# Swapping side chains on a minibinder for a ChrR-like cupin protein

The starting design is a 64-residue, three-helix minibinder that lies along the N-terminal helix of its target, a ChrR-like cupin domain-containing protein from Acidobacteriota. All structures and binding effects here are computed, not measured.

Target: MTMKKLIMLALLLASVRLAGAEETKSFRLRSSSLPWQAMELPGVPKGVQQRVLHDQKDKKLISAIVKFPKGYREPRHYHTTCGHSLYILKGRLHSPEGDLTPGMFIYSAINERHGPFTAMEETELLFYTDGPFDFIVEDTNPVSK

Starting binder: SPFLIPTVDELTALLMEAMRTGQPRAGLQRMLRVARRGEAEAMDPKDKATFRGLAEVVEDMLNN

The two are predicted to dock like this:
């Protein structure tokens, strides 16, 4: 096993990745075949995992399966640049307006406060945005206009 | 491609780890398993063919 062969394999992987990143056409995938990755977004409490289904970087739109561990708490918040849709696949989220359970569809409009949410059990949902995602926690006064 | 990219990134991480730890054979064996899984699970024929080719390259390196 030579270093030259290992370097050539690394270059091959980089080339395949580059070609795959430029693919913008129709596709199919099985979400259960995707790895869980940490969701690391500004303002979002740690512990959320995702399986990215479609990331349209040029439009800043994302669709993902999202997983909250049991006990995860998302503070009351809003978004200034998007609305978003949720469809509950598994589990149960508690909110002041009631529990969110499998089969429920939830649309949260731009600038509308929602939450706090508590995952009463491990919860999975389909998540997608209609604009660029941001996350503004209500307990601050960032928009007092 | 949303399936290809994460699986290729996993292969890259395994290769980098193998090089960092000086364990190229163990790393390549893990990569072969991941590439074969990618071939089996991909729904896009182009992705299947890509993972088949990657698996063949890795397997050849293990056998030579």
């Amino acid at each position: 096993m030579t270093m030259k062969k290992l370097i050539m394999l690394a270059l091959l992987l980089a080339s395949v990745r580059l070609a795959g990143a430029e693919e913008t056409k129709s596709f199919r995938l099985r979400s259960s075949s995707l790895p869980w990755q940490a969701m690391e977004l500004p303002g979002v409490p740690k512990g959320v995992q995702q399986r990215v289904l479609h990331d349209q970087k040029d439009k800043k739109l994302i669709s993902a399966i999202v997983k909250f561990p049991k006990g995860y708490r998302e503070p009351r918040h809003y978004h200034t640049t998007c609305g978003h849709s949720l469809y509950i696949l598994k589990g149960r989220l508690h909110s002041p307006e009631g529990d969110l359970t499998p089969g429920m569809f939830i649309y949260s409009a731009i600038n509308e406060r929602h939450g706090p949410f508590t995952a009463m059990e491990e919860t999975e949902l389909l998540f997608y945005t209609d604009g660029p995602f941001d996350f503004i926690v209500e307990d601050t006064n960032p928009v007092s206009k | 491609s949303p399936f290809l990219i994460p699986t290729v990134d996993e292969l890259t991480a395994l290769l980098m780890e193998a090089m960092r730890t000086g364990q190229p054979r163990a790393g390549l064996q893990r990569m072969l398993r991941v590439a074969r899984r990618g071939e089996a699970e991909a729904m896009d024929p182009k992705d299947k063919a890509t993972f088949r080719g990657l698996a063949e390259v890795v397997e050849d390196m293990l056998n030579n």

Binder L11, L15, M19, M31, L54, V57, V58 and M61 cover a greasy stripe formed by target L6, L9, A10, L12 and L13, while binder D9 makes a salt bridge with target R17. The binder's first few residues, along with E41 and M43, reach the target's stretch from F27 to P35.

Each round tests swaps on the reference, the best design so far. Residues belong to the binder unless marked as the target's.

## Round 1: P2Q, L4Q and M43L

Do P2Q, L4Q and M43L make a weaker binder?

Prediction: Yes, far weaker.

In the reference, P2 rests on target F27, L29 and L53, L4 on target V16, and M43 on target R28, L29 and R30. The variant cannot be placed reliably, so its contacts are unknown. Two polar glutamines may disrupt nonpolar packing, but no single swap can be blamed.

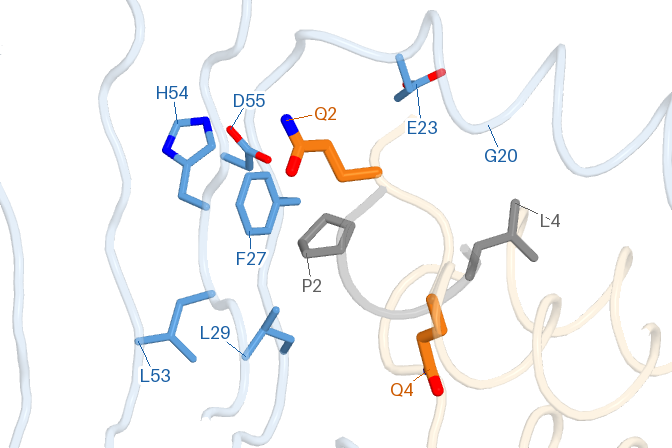
P2Q and L4Q, laid onto the earlier pose near target F27, L29 and L53, with old side chains gray, new ones orange and target residues blue. Here and below, any dashes link polar atoms that lie close in one sampled model; the discussion ignores those that don't recur across predictions.

## Round 2: K46Q

Does K46Q still hold onto the target as well as before?

Prediction: Yes, about as well.

Neither lysine nor glutamine at this third-helix position touches the target consistently, which probably explains why losing the charge matters little. The reference stays.

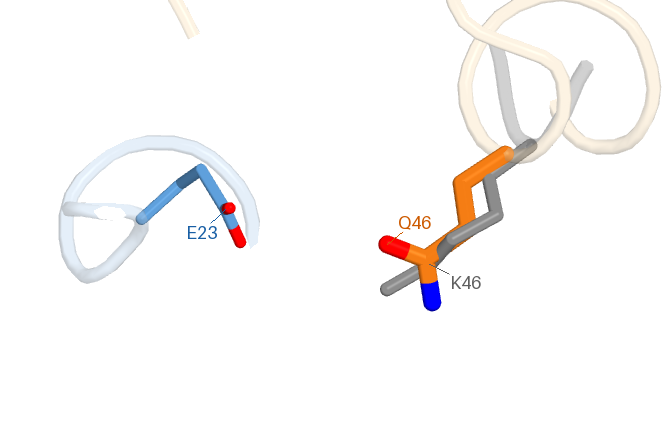
K46Q with target E23.

## Round 3: I5V and K46Q

Is the I5V and K46Q variant better, worse or the same?

Prediction: Worse.

I5, in the first helix, lies against target R17, G20 and A21. Valine, one carbon shorter, finds no lasting contact here, and position 46 again has none. P2 also loses target L53, and M43 loses target R30. Since K46Q alone is neutral, I5V is the likely cost in this background.

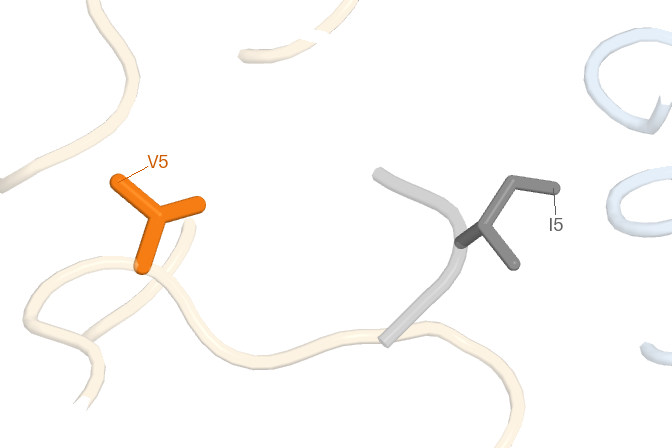
I5V, with the old binder laid onto the new pose and no target residue near enough to draw.

## Round 4: P2R, I5D and G38N

If built, would a variant with P2R, I5D and G38N beat the reference?

Prediction: Probably not; it would fall short.

R2 keeps target F27 and hydrogen-bonds to target H54, but gives up target L29 and L53. D5 retains only target R17, and position 38 stays off the interface. The new bond may not repay the lost packing. The starting design remains the reference.

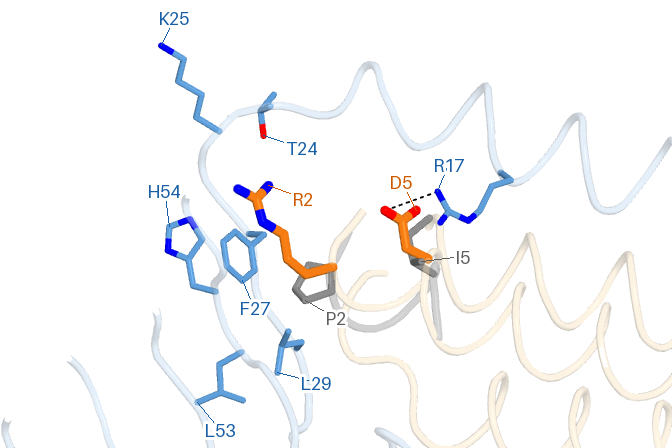
P2R and I5D with target R17, F27, L29, L53 and H54.

## Round 5: T7I and L14I

Might T7I and L14I weaken binding?

Prediction: No, they strengthen it.

Both sit in the first helix. T7 has no regular partner, whereas I7 grazes target S33 and P35; position 14 stays out of contact. E10 gains target P35 and L54 gains target V16, though P2 loses target L53 and M43 loses target R30. A slightly different seating may help, but the credit belongs to the pair, and both carry forward.

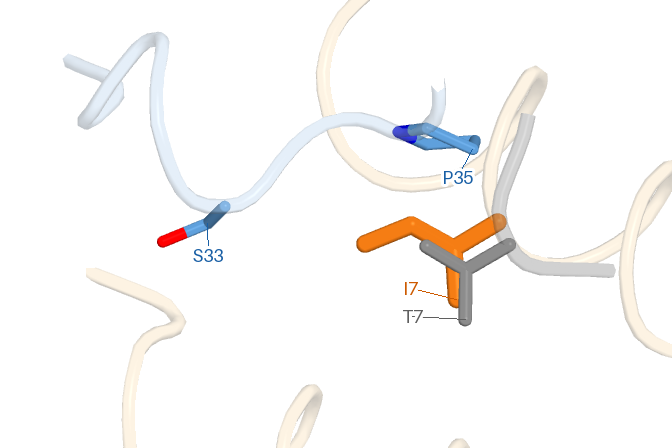
T7I with target S33 and P35.

## Round 6: F3Y

Does F3Y keep the binder's hold on the target?

Prediction: Yes, and it holds even better.

F3 touches target L29, S33 and L34, while Y3 touches only target L29. Tyrosine keeps the aromatic ring and adds a hydroxyl, which could suit a partly exposed edge, but the contacts do not explain the gain. Y3 joins the reference.

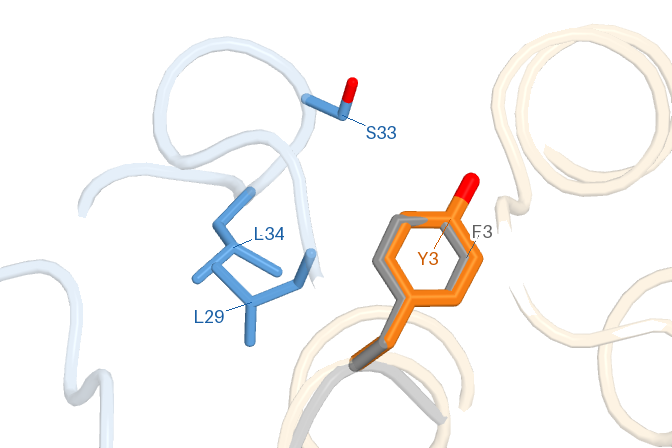
F3Y with target L29, S33 and L34.

## Round 7: M31Q

How does M31Q compare with the reference?

Prediction: About the same.

M31, in the second helix, leans on target L9. Glutamine, similar in length but polar, only brushes target L9 and L13. Close packing here seems dispensable. The reference keeps methionine.

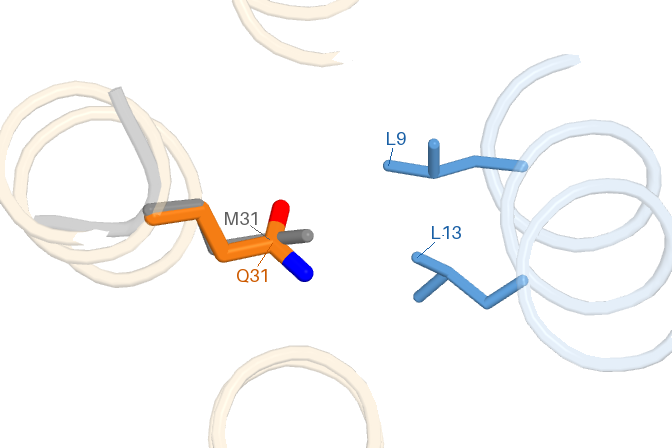
M31Q with target L9 and L13.

## Round 8: P2Q, I5V and M43L

Would P2Q, I5V and M43L together outdo the reference?

Prediction: Most likely, yes.

Q2 keeps target F27, trades target L29 for H54, and hydrogen-bonds to the backbone of target D55, something proline's ring cannot do. V5 keeps only target R17, and L43 covers target R28 and L29 just as methionine does. S1 adds a backbone hydrogen bond with target E22, and Y3 and I7 settle against target S33.

All three swaps carry forward, though each has appeared in a losing variant. Their effects seem to depend on the surrounding sequence, and none earns the credit alone.

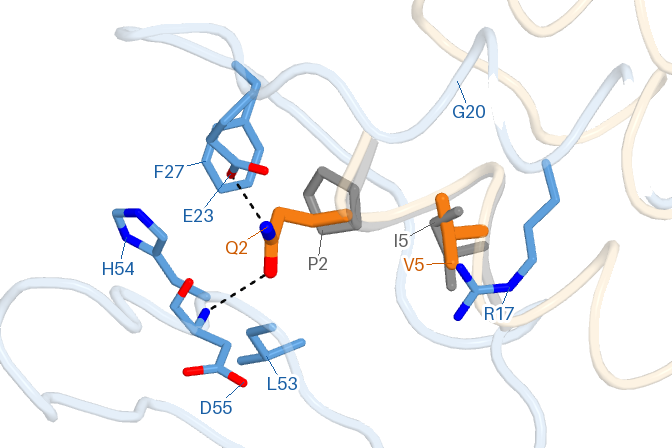
P2Q and I5V with target R17, F27, H54 and D55.

## Round 9: Q2H

Is Q2H a weaker binder?

Prediction: Not weaker, just about equivalent.

Histidine stays on target F27 but loses target H54 and the bond to target D55. That bond therefore looks unlikely to explain the previous round's gain by itself. Q2 stays.

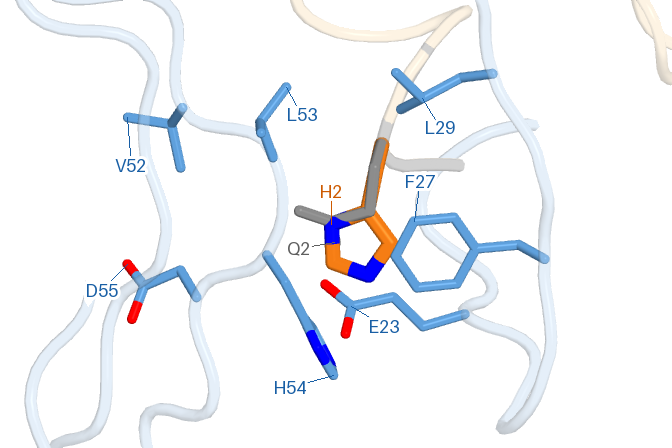
Q2H with target F27, H54 and D55.

## Round 10: P6L

Does P6L grip the target as well as the reference does?

Prediction: No, far less well.

P6, early in the first helix, sits against target P35. Leucine reaches target L34, V52 and L53 instead. S1 trades its bond with target E22 for one to target E23, Q2 loses target D55, and I7 leaves target S33, although Y3 gains a hydrogen bond to that serine. Proline's rigid ring may keep this segment in register, which extra greasy contacts apparently cannot replace.

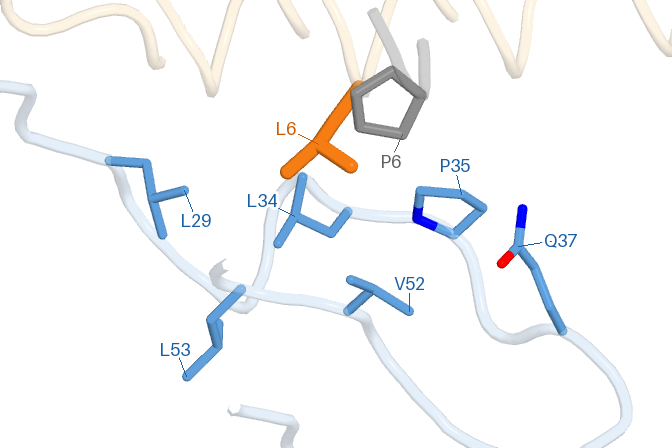
P6L with target L34, P35, V52 and L53.

## Round 11: P6N, P24H and V57T

Are P6N, P24H and V57T an improvement, a setback or neither?

Prediction: A setback.

N6 leaves target P35 for L34 and a hydrogen bond to the backbone of target V52. H24 preserves the contact with target L6, while polar T57 only skims target L9 and L12, where valine sits against the latter. S1 again loses target E22. This fits a role for P6, though the other swaps may contribute.

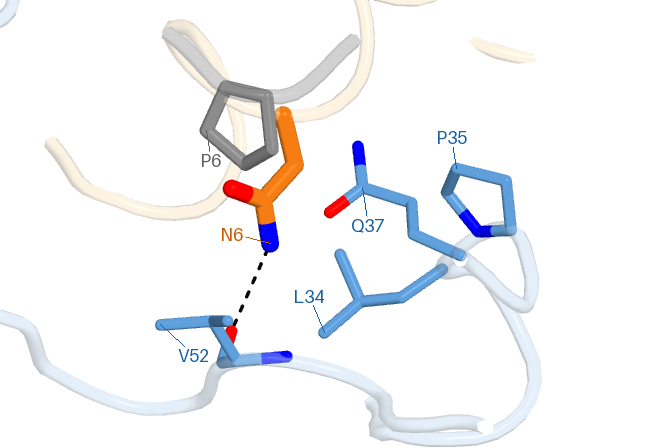
P6N with target L34, P35 and V52.

## Round 12: S1K, Y3F and L11Q

Would a binder made with S1K, Y3F and L11Q come out ahead?

Prediction: Probably not; it would fall far short.

K1 touches target A21 but lacks serine's backbone bonds with target G20 and E22, and Q2 loses its bond to target D55. F3 keeps target L29 and S33, yet undoes an earlier gain. Q11 still meets target L13, putting a polar amide against the greasy stripe. Any of these could hurt.

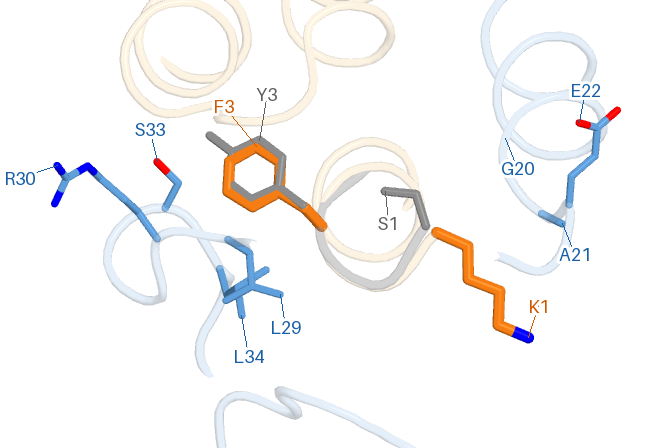
Y3F and S1K with target G20, A21, E22, L29 and S33.

## Round 13: L4Q and E41D

Do L4Q and E41D loosen the binder's hold?

Prediction: Yes, it binds more weakly.

L4 packs against target V16, whereas Q4 makes only glancing contact with target V16 and G20. E41, in the second helix, touches target R30 and hydrogen-bonds to target S32 and S33; the shorter D41 keeps only target S33. S1 also loses target E22, and Y3 and I7 leave target S33. This round cannot separate the two swaps.

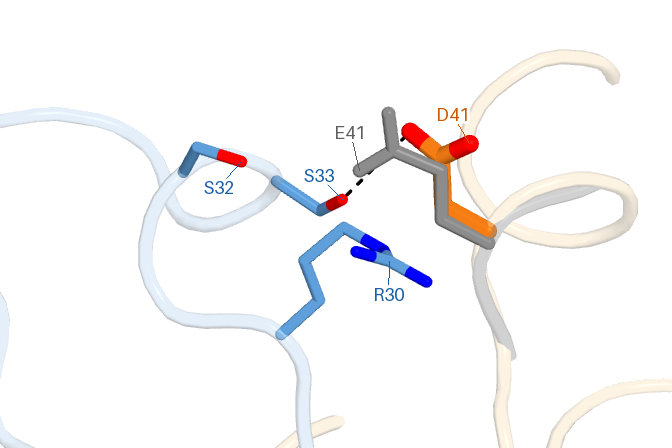
E41D with target R30, S32 and S33.

## Round 14: E41D

Does E41D on its own hold on as well as the reference?

Prediction: Yes, roughly as well.

Aspartate keeps the negative charge, the contact with target R30 and a hydrogen bond to target S33. Glutamate's extra bonds seem optional, which points to L4Q as the previous round's likely problem. The reference retains E41.

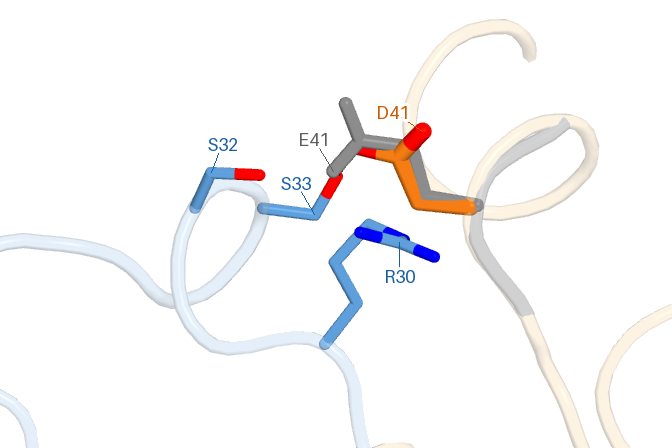
E41D alone, with target R30, S32 and S33.

## Round 15: E41K

Is E41K better, worse or level with the reference?

Prediction: Worse.

Lysine still touches target R30 and S33, but glutamate's hydrogen bonds vanish and I7 slips off target S33. Either the lost bonds or a positive charge beside the target's arginine could be responsible.

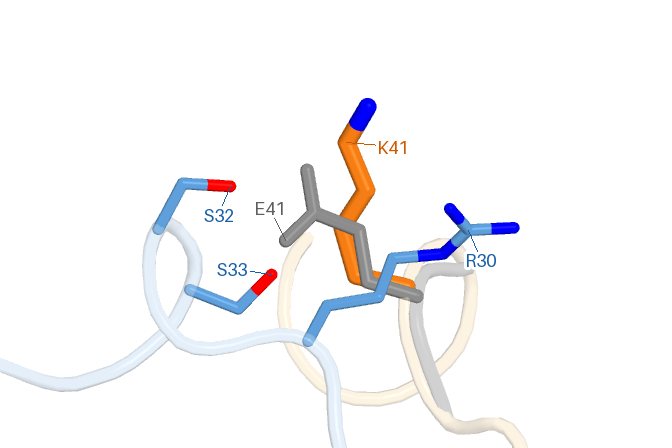
E41K with target R30, S32 and S33.

## Round 16: E41R

Assuming E41R were built, would it beat the reference?

Prediction: Probably not; it would be weaker.

Arginine hydrogen-bonds to target S32 and S33, as glutamate does, but brings its positive charge close to target R30, and I7 again loses target S33. With both acids tolerated and both bases disfavored, charge seems to matter more here than hydrogen bonding.

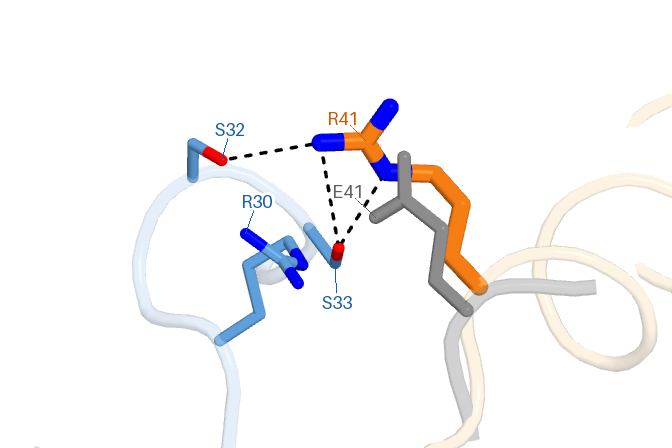
E41R with target R30, S32 and S33.

## What this target wants from a binder

The best design is the reference from round 8, carrying P2Q, F3Y, I5V, T7I, L14I and M43L. Its modelled interface is confident, and it is predicted to bind far better than the start.

Final binder: SQYLVPIVDELTAILMEAMRTGQPRAGLQRMLRVARRGEAEALDPKDKATFRGLAEVVEDMLNN

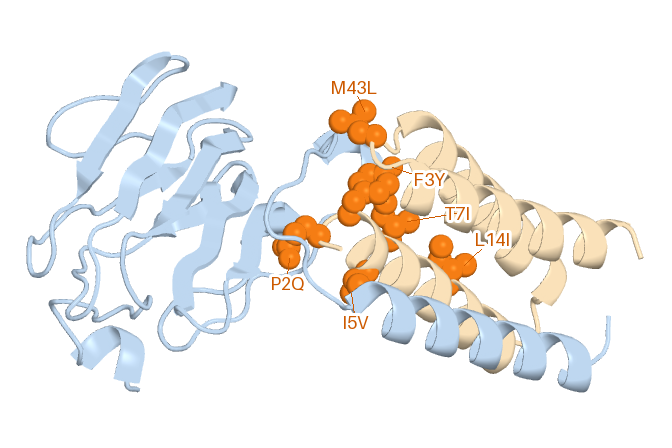
The final complex, with the target pale blue, the binder pale orange and side chains that differ from the start as orange spheres.

The predictions favor a nonpolar face along the target's N-terminal helix, with L4 on target V16 and L11, L15, M19, L54, V57, V58 and M61 over the leucine-rich stripe. D9 pairs with target R17. Most of these positions are never varied alone, so the case for them rests mainly on modelled contacts.

Near the target's loops, the predictions favor proline at 6, tyrosine over phenylalanine at 3, and an acid at 41 beside target R30. I7 with I14 helps as a pair, and Q2, V5 and L43 help as a set. Position 2 also accepts histidine, and positions 31 and 46 accept glutamine.

The predictions argue against replacing P6 or putting a positive charge at 41. More tentatively, they disfavor polar side chains at 4, 11 and 57, and changes that disturb the backbone bonds of S1.